The target is a bacterial coenzyme Q-binding protein COQ10 START domain-containing protein: MAEVSQVIEIKATPAECYEVITDFKNYPEFLKESKEAVIEKKSGNTWIVRFTTEVIKKFSYTLKMTGKAPKTLDWELVKGDMMKSNNGSWTLEALDKNLTKATYTIDIKLGLFVPGPISKIIVGSNLPAMMSAFKKRIEGKKGKN

The starting design was a 63-residue minibinder: DIFNIKSKEEAYELLASVETFEELIEKQEKENPDDEEIQKELSFDRDLIRYAKRILEDYLKNQ

Co-folded model of the target and the binder:
Amino acid sequence: MAEVSQVIEIKATPAECYEVITDFKNYPEFLKESKEAVIEKKSGNTWIVRFTTEVIKKFSYTLKMTGKAPKTLDWELVKGDMMKSNNGSWTLEALDKNLTKATYTIDIKLGLFVPGPISKIIVGSNLPAMMSAFKKRIEGKKGKN
Amino acid sequence: DIFNIKSKEEAYELLASVETFEELIEKQEKENPDDEEIQKELSFDRDLIRYAKRILEDYLKNQ
């Protein structure tokens, strides 16, 4: 299993975290490598979202996102030419009144013959910056409310 | 900041894996010279491998 996981603490409630995490269309505002996020379909707490990302090369993929507000968001790959699988989750656990333990887990296969450990290095190299960006966005929006 | 690399030893093991995989890609390119779809996918695989190698080399340079 080539799963990558990171845990951070965010000075916000689970609901405040969930609101930013599910605000897909605005990911390009704060995630460096996110170039576009288009909600193609929404039904309750289920979204079909097409993401365009650029690390070395720009490519797009579509995820089915399933939320259980305010605790979890899970996803799986609907389609993507260069992405062969993508399963992941956010799990949000209240530690205190204004403190959430946020766990991000991703298992992704890129390319045709690229082994899981190599995909894991690529994903893992970007993960800390992405998590820091979510933390900053969530904590910054909390102050504006 | 390279998440998930725990030591120089792990980085060297992963670099060896990258080099082995480069050989696999080269073999697949030679075995499928006229398959445009496979060649496109192998080109993306090469881009991924080059990126991973750069990550590992940067890690080792900064240790």
């Amino acid at each position: 299993m080539a799963e990558v996981s990171q845990v951070i603490e965010i000075k916000a409630t689970p609901a405040e975290c969930y609101e930013v995490i599910t605000d897909f269309k605005n990911y390009p505002e704060f995630l460096k490598e996110s170039k576009e996020a288009v909600i193609e379909k929404k039904s309750g707490n289920t979204w079909i979202v097409r993401f365009t990302t650029e690390v070395i090369k720009k490519f797009s993929y579509t995820l089915k996102m399933t939320g259980k507000a305010p605790k979890t968001l899970d996803w799986e790959l609907v389609k993507g030419d260069m992405m062969k699988s993508n399963n992941g989750s956010w799990t949000l656990e209240a530690l205190d009144k204004n403190l959430t333990k946020a766990t991000y887990t991703i298992d992704i296969k890129l390319g045709l013959f690229v082994p899981g450990p190599i995909s894991k290095i690529i994903v893992g190299s970007n993960l800390p910056a992405m998590m820091s960006a979510f933390k900053k966005r969530i904590e910054g929006k909390k102050g504006k409310n | 900041d390279i998440f998930n690399i725990k030591s120089k030893e792990e980085a060297y093991e992963l670099l060896a894996s990258v080099e082995t995989f480069e050989e696999l890609i080269e073999k697949q390119e030679k075995e499928n010279p006229d398959d445009e779809e496979i060649q496109k996918e192998l080109s993306f695989d090469r881009d991924l491998i080059r990126y991973a190698k750069r990550i590992l080399e940067d890690y080792l340079k900064n240790q």

The site on the target included a hydrophobic loop from Leu110 to Pro115, a helix carrying Ile118, Ile121 and Ile122, and neighbouring residues such as Lys57, Met82 and Lys84. All structures and binding outcomes here were computed, not measured.

## Round 1

Leu14→Val, Phe21→Met and Leu48→Pro changed residues touching, respectively, the target's Ile121, its Phe113–Pro115 stretch, and its Leu110, Val114 and Ile122. The variant was predicted to be strongly affinity-lowering, and the starting design remained the parent sequence. No reliable complex emerged, plausibly because proline disrupted the binder's second helix.

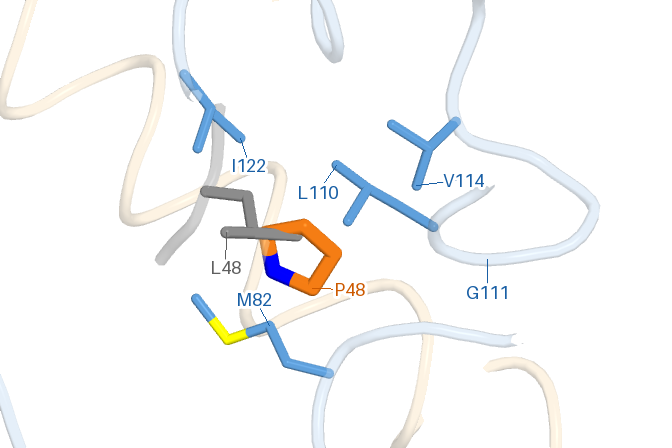
Leu48→Pro, with the old side chain gray, the new one orange, and target residues including Leu110, Val114 and Ile122 blue. In every panel, a dashed line is a polar contact in that particular model; the text counts only contacts that most of the models share.

## Round 2

Next came Asn4→Glu, Ser17→Leu and Glu19→Asp. Asn4 had grazed target Lys120, Ser17 had grazed target Ile118, and Glu19 had no lasting partner. Introducing them improved predicted binding, and this became the parent sequence.

Leu17 lay against target Pro115, Pro117 and Ile118, while neither new acidic residue made steady contact. Leucine probably covered this nonpolar patch better than a small, polar serine, though it was never tested alone.

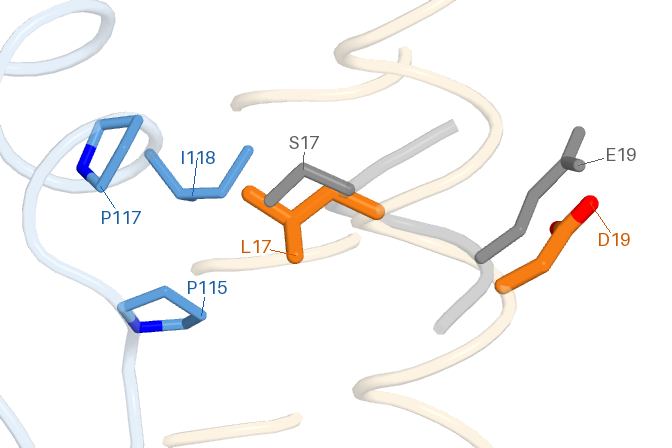
Ser17→Leu and Glu19→Asp, with target Pro115, Pro117 and Ile118.

## Round 3

Phe44→Met, Asp45→Leu and Ala52→Phe altered the second helix. Phe44 had sat among target Phe59, Met82 and Leu110, Asp45 had hydrogen-bonded to the target backbone at Leu112 and Phe113, and Ala52 had touched target Ile122. For predicted binding, the set was severely detrimental. The binder could not be placed reliably; leucine's inability to form side-chain hydrogen bonds may have contributed.

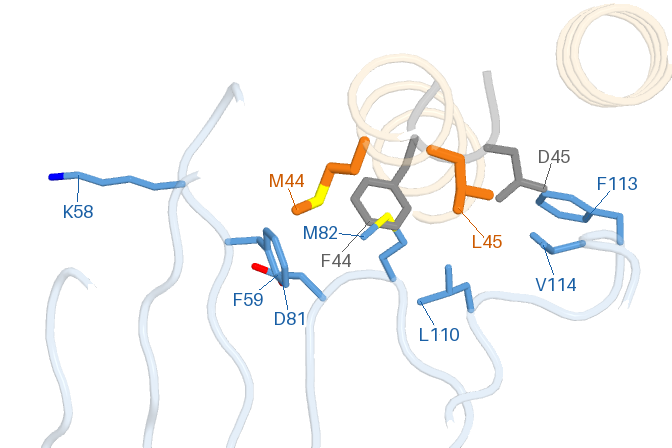
Phe44→Met and Asp45→Leu, with target Phe59, Met82 and Phe113.

## Round 4

Phe21→Leu, Glu41→Lys and Asp45→Asn changed the partners of target Pro115, Lys84 and the Leu112–Phe113 backbone. They probably left the binder holding less tightly, according to the prediction. Leu21 kept its contact and Asn45 both hydrogen bonds, so suspicion fell on Lys41, whose reversed charge ended the salt bridge to target Lys84.

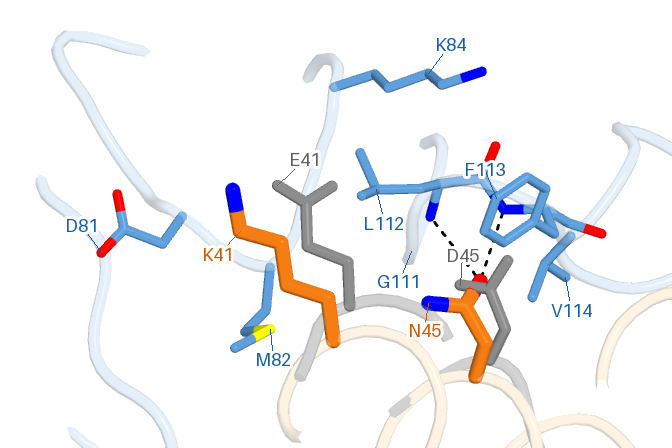
Asp45→Asn and Glu41→Lys, with target Lys84, Leu112 and Phe113.

## Round 5

Phe21→Met, Glu41→Phe and Ala52→Phe replaced residues meeting target Pro115, Lys84 and Ile122. The computed change in binding was a large decrease. Phe41 touched target Met82 but offered no salt bridge, and Phe52 reached target Ile118, Ile121 and Ile122. Its bulk may have displaced the binder's first helix, where Leu14 and Leu17 lost contacts.

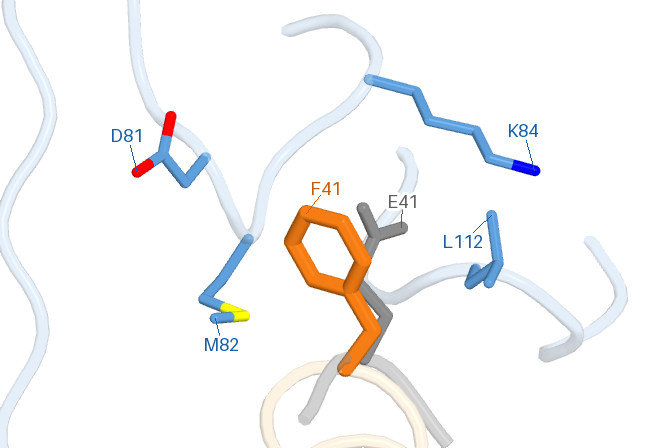
Glu41→Phe, with target Asp81, Met82, Lys84 and Leu112.

## Round 6

Glu41→Asp, Asp45→Ser and Tyr51→Phe trimmed side chains making polar contacts with target Lys84, the Leu112–Phe113 backbone and Asn126. Predicted affinity fell relative to the parent sequence. Asp41 kept the salt bridge, but Ser45 bonded only to target Leu112, and Phe51 lacked the hydroxyl for target Asn126. Either lost hydrogen bond could have mattered.

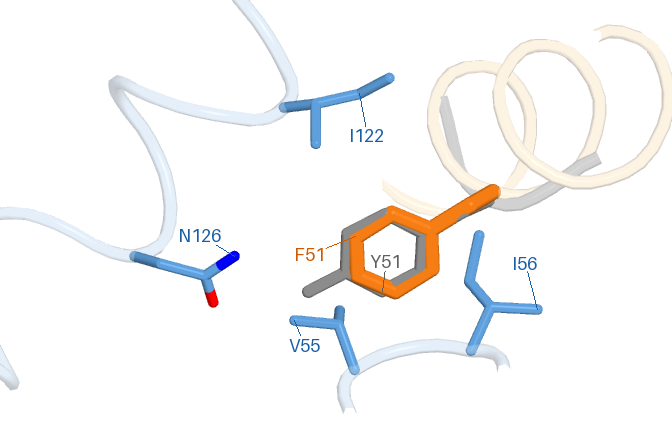
Tyr51→Phe, with target Val55, Ile56, Ile122 and Asn126.

## Round 7

Lys40→Ile changed a contact with target Met82, while Leu48→Asn and Ala52→Ile changed two with target Ile122. The prediction classed this variant as sharply affinity-lowering. It gave no dependable binding geometry, perhaps because polar asparagine suited the greasy surface around position 48 poorly.

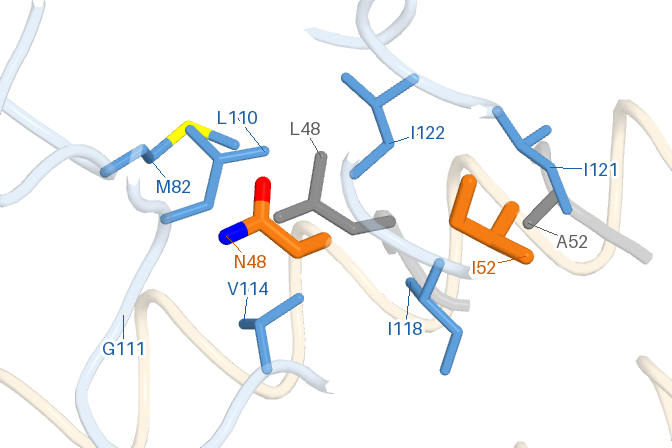
Leu48→Asn and Ala52→Ile, with target Leu110, Val114 and Ile122.

## Round 8

In Phe3→Tyr, Lys40→Met and Leu56→Arg, the outgoing Phe3 had touched target Lys120, Ile121 and Gly124, Lys40 target Met82, and Leu56 target Ile121. Making these mutations brought a decline in modelled binding. Met40 kept its partner, but Tyr3 only brushed target Val4 and Ser5, while Arg56 and Leu17 lost their packing. Reduced hydrophobic coverage of the target helix was a likely cause.

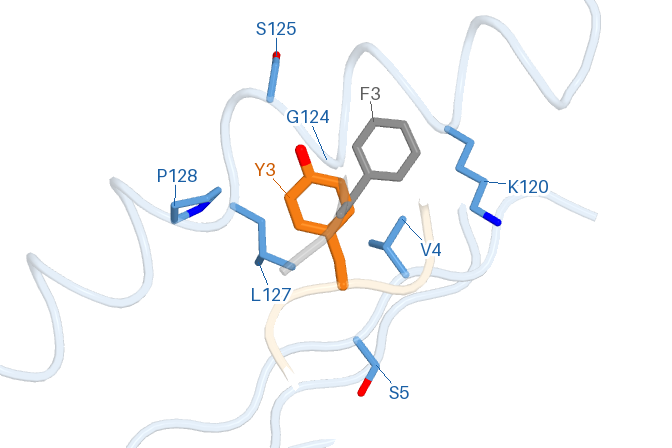
Phe3→Tyr, with target Val4, Ser5, Lys120 and Gly124.

## Round 9

Leu24→Lys replaced a neighbour of target Phe113, and Phe44→Leu and Leu48→Phe swapped two neighbours of target Leu110. As far as predicted binding went, this was about neutral, and the parent sequence stayed. Lys24 and Leu44 largely disengaged, but Phe48 spread onto target Met82 and Gly111, possibly standing in for the ring lost at position 44.

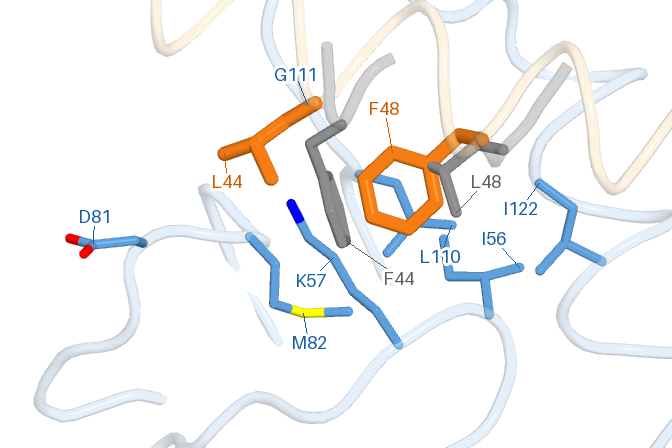
Leu48→Phe and Phe44→Leu, with target Met82, Leu110 and Gly111.

## Round 10

Leu24→Gln, Asp45→Asn and Ile55→Phe altered contacts with target Phe113, the Leu112–Phe113 backbone, and Ile121 and Ser125. The binder was expected to hold about as tightly, and the mutations were not kept. Phe55 retained its partners, Gln24 let go, and Asn45 lost the hydrogen bonds. The contacts did not explain why this cost so little.

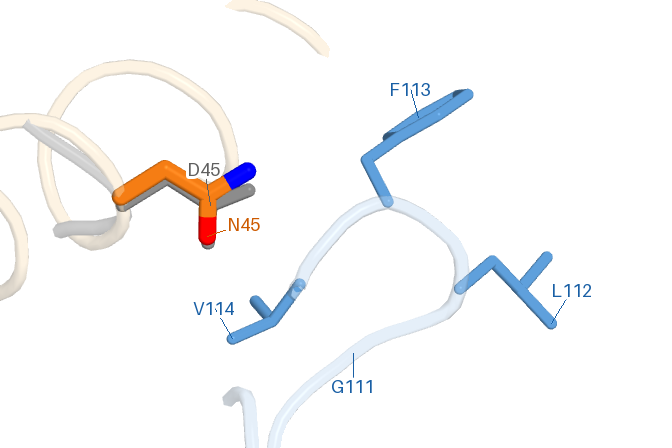
Asp45→Asn, with target Gly111 through Val114.

## Round 11

Leu14→Lys changed a residue on target Ile121, and Gln28→Lys and Leu42→Gln changed two on target Phe113. The predicted effect on binding was a steep decrease. Lys14 still reached its partner, but Lys28 made only glancing contact and Gln42 nothing steady. Setting charged and polar groups against these hydrophobic residues was probably costly.

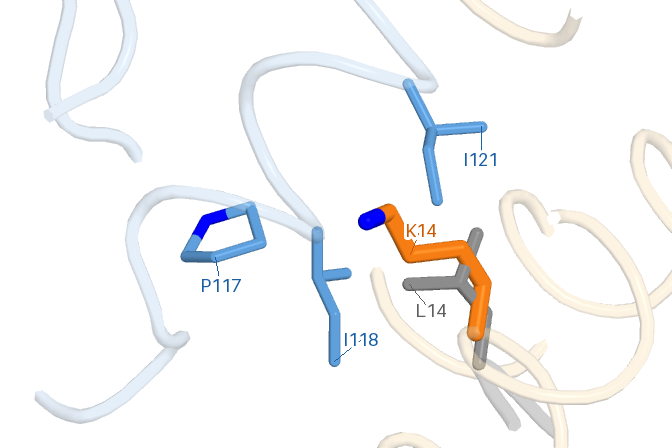
Leu14→Lys, with target Pro117, Ile118 and Ile121.

## Round 12

This round combined Phe3→Pro, Glu37→Lys and Asp45→Asn. Phe3 had rested on the target helix around Ile121, Glu37 had no steady partner, and Asp45 had held the target's Leu112–Phe113 backbone. Predicted affinity rose, making this the new parent sequence.

Pro3 only skimmed target Gly124, Lys37 stayed free, and Asn45 kept one hydrogen bond, to target Leu112. Meanwhile Ile2 gained target Ser125, and Glu4 gained target Val4 and Lys120. A rearranged binder N-terminus may have helped, but with other contacts lost, the cause remained unclear.

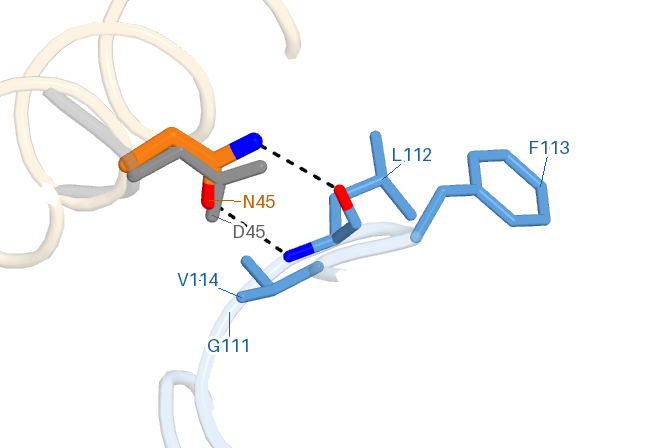
Asp45→Asn, with target Gly111, Leu112, Phe113 and Val114.

## Round 13

Glu4→Ala and Leu56→Ala shortened two residues touching target Ile121, and Ala52→Glu changed one facing target Ile122. The variant was modelled as heavily affinity-lowering. No trustworthy complex formed, possibly because a charge now faced a hydrophobic helix while packing was stripped away nearby.

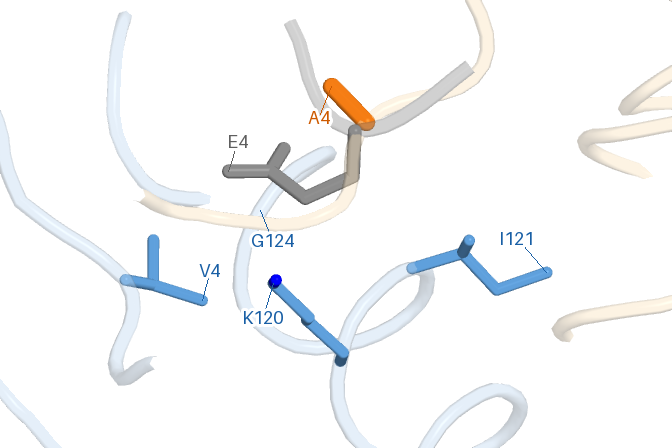
Glu4→Ala, laid onto the earlier design's pose, with target Val4, Lys120 and Ile121.

## Round 14

Ile2→Thr, Phe21→Trp and Leu48→Glu replaced the partners of target Ser125, of Phe113–Pro115 and Ile118, and of Leu110 and Ile122. Introducing them gave a large decline in predicted binding. Trp21 kept its contacts and added a hydrogen bond, while Thr2 made little contact. Glu48 was the likeliest problem, losing target Leu110 and bringing charge against target Ile122.

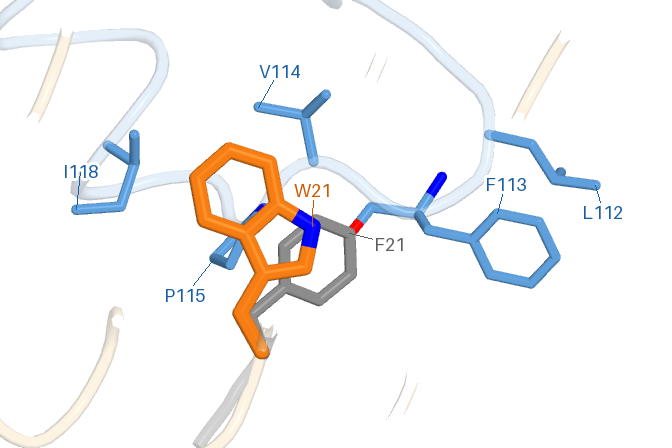
Phe21→Trp, with target Phe113, Val114, Pro115 and Ile118.

## Round 15

Glu4→Ser, Glu41→Lys and Asp47→Glu changed acids that met target Lys120, Lys84 and Lys57, the last two through salt bridges. In terms of computed binding, they were detrimental. Ser4 disengaged, and Lys41 and Glu47 still touched the target but formed neither bridge, which suggested that charge pairing mattered here.

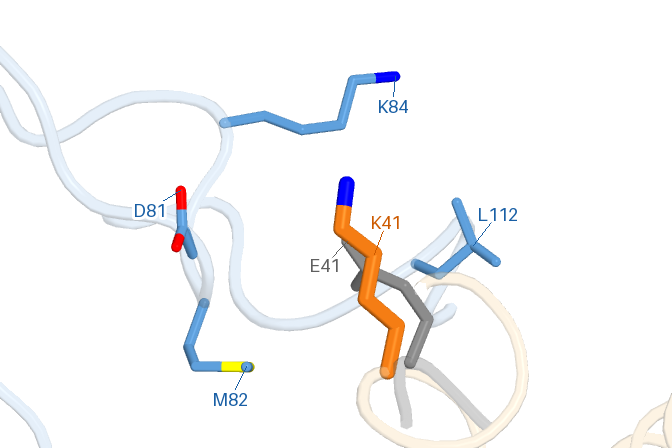
Glu41→Lys, with target Asp81, Met82, Lys84 and Leu112.

## Round 16

Phe21→Thr replaced the ring spanning target Phe113–Pro115 and Ile118, while Leu48→Ile and Ala52→Phe changed contacts with target Ile122. The likely result, as modelled, was looser binding. Thr21 reached only target Pro115, and Ile48 left target Ile122 as Phe52 spread across that helix. The added ring apparently could not offset packing lost elsewhere.

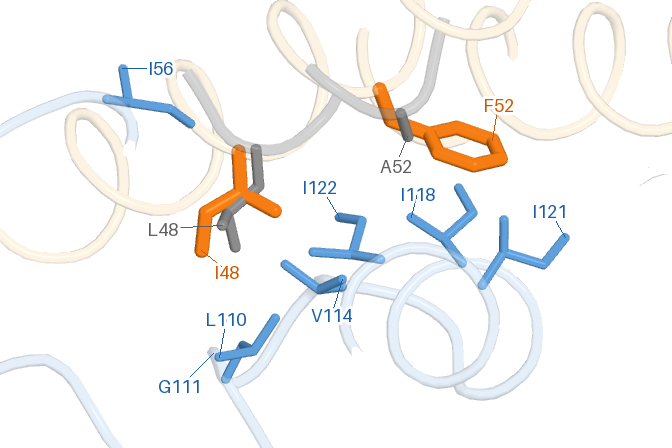
Leu48→Ile and Ala52→Phe, with target Leu110, Val114, Ile121 and Ile122.

## Round 17

Lys40→Trp, Leu48→Phe and Tyr51→Phe altered residues whose target partners included Met82, Leu110 and Asn126, respectively. Predicted affinity fell far below that of the parent sequence. Trp40 and Phe48 kept their packing, but Phe51 lost target Asn126 and Ile56, and Glu41 lost its salt bridge. Those losses may have accounted for the drop, since Phe48 had been tolerated alongside Leu44 in round 9.

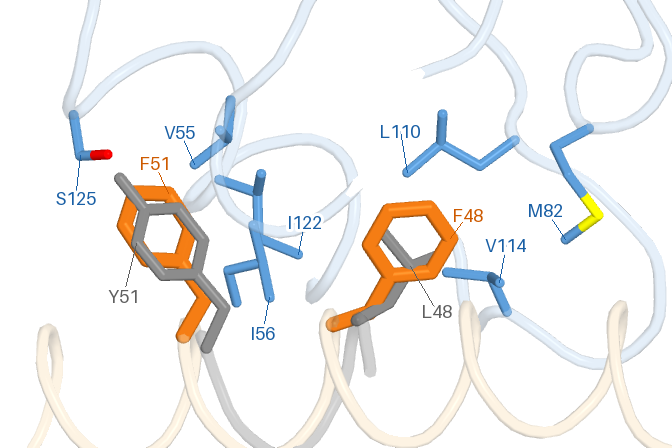
Tyr51→Phe and Leu48→Phe, with target Val55, Ile56, Leu110 and Ile122.

## What the target wants

The best design came from round 12 and carried Phe3→Pro, Asn4→Glu, Ser17→Leu, Glu19→Asp, Glu37→Lys and Asp45→Asn: DIPEIKSKEEAYELLALVDTFEELIEKQEKENPDDEKIQKELSFNRDLIRYAKRILEDYLKNQ

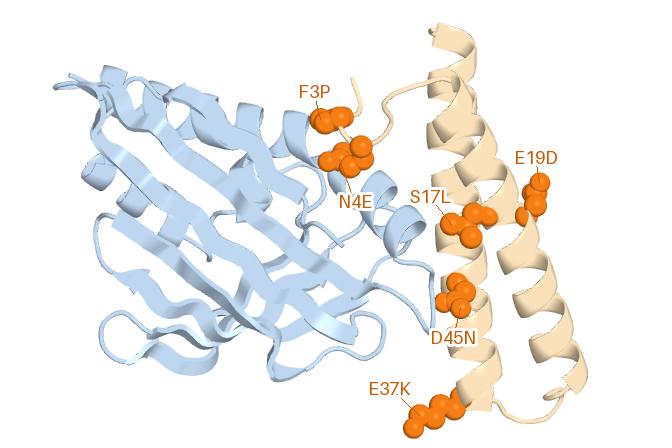
The final complex, with the target pale blue, the binder pale orange, and side chains that differ from the start as orange spheres.

Mutations always came in threes, so lessons about single positions are inferences. The predictions favored a hydrophobic binder face, with Leu17 and Phe21 around target Pro115 and Ile118, Phe44 and Leu48 around target Leu110, Leu56 on target Ile121, and a small Ala52 against target Ile122.

Around that face, they favored acids at binder positions 41 and 47 for target Lys84 and Lys57, Asp or Asn at 45 for the target's loop backbone, and Tyr51 for target Asn126. They disfavored variants with proline or a polar residue at binder position 48, anything larger than alanine at 52, lysine at 41, or a positive charge at 14 or 56.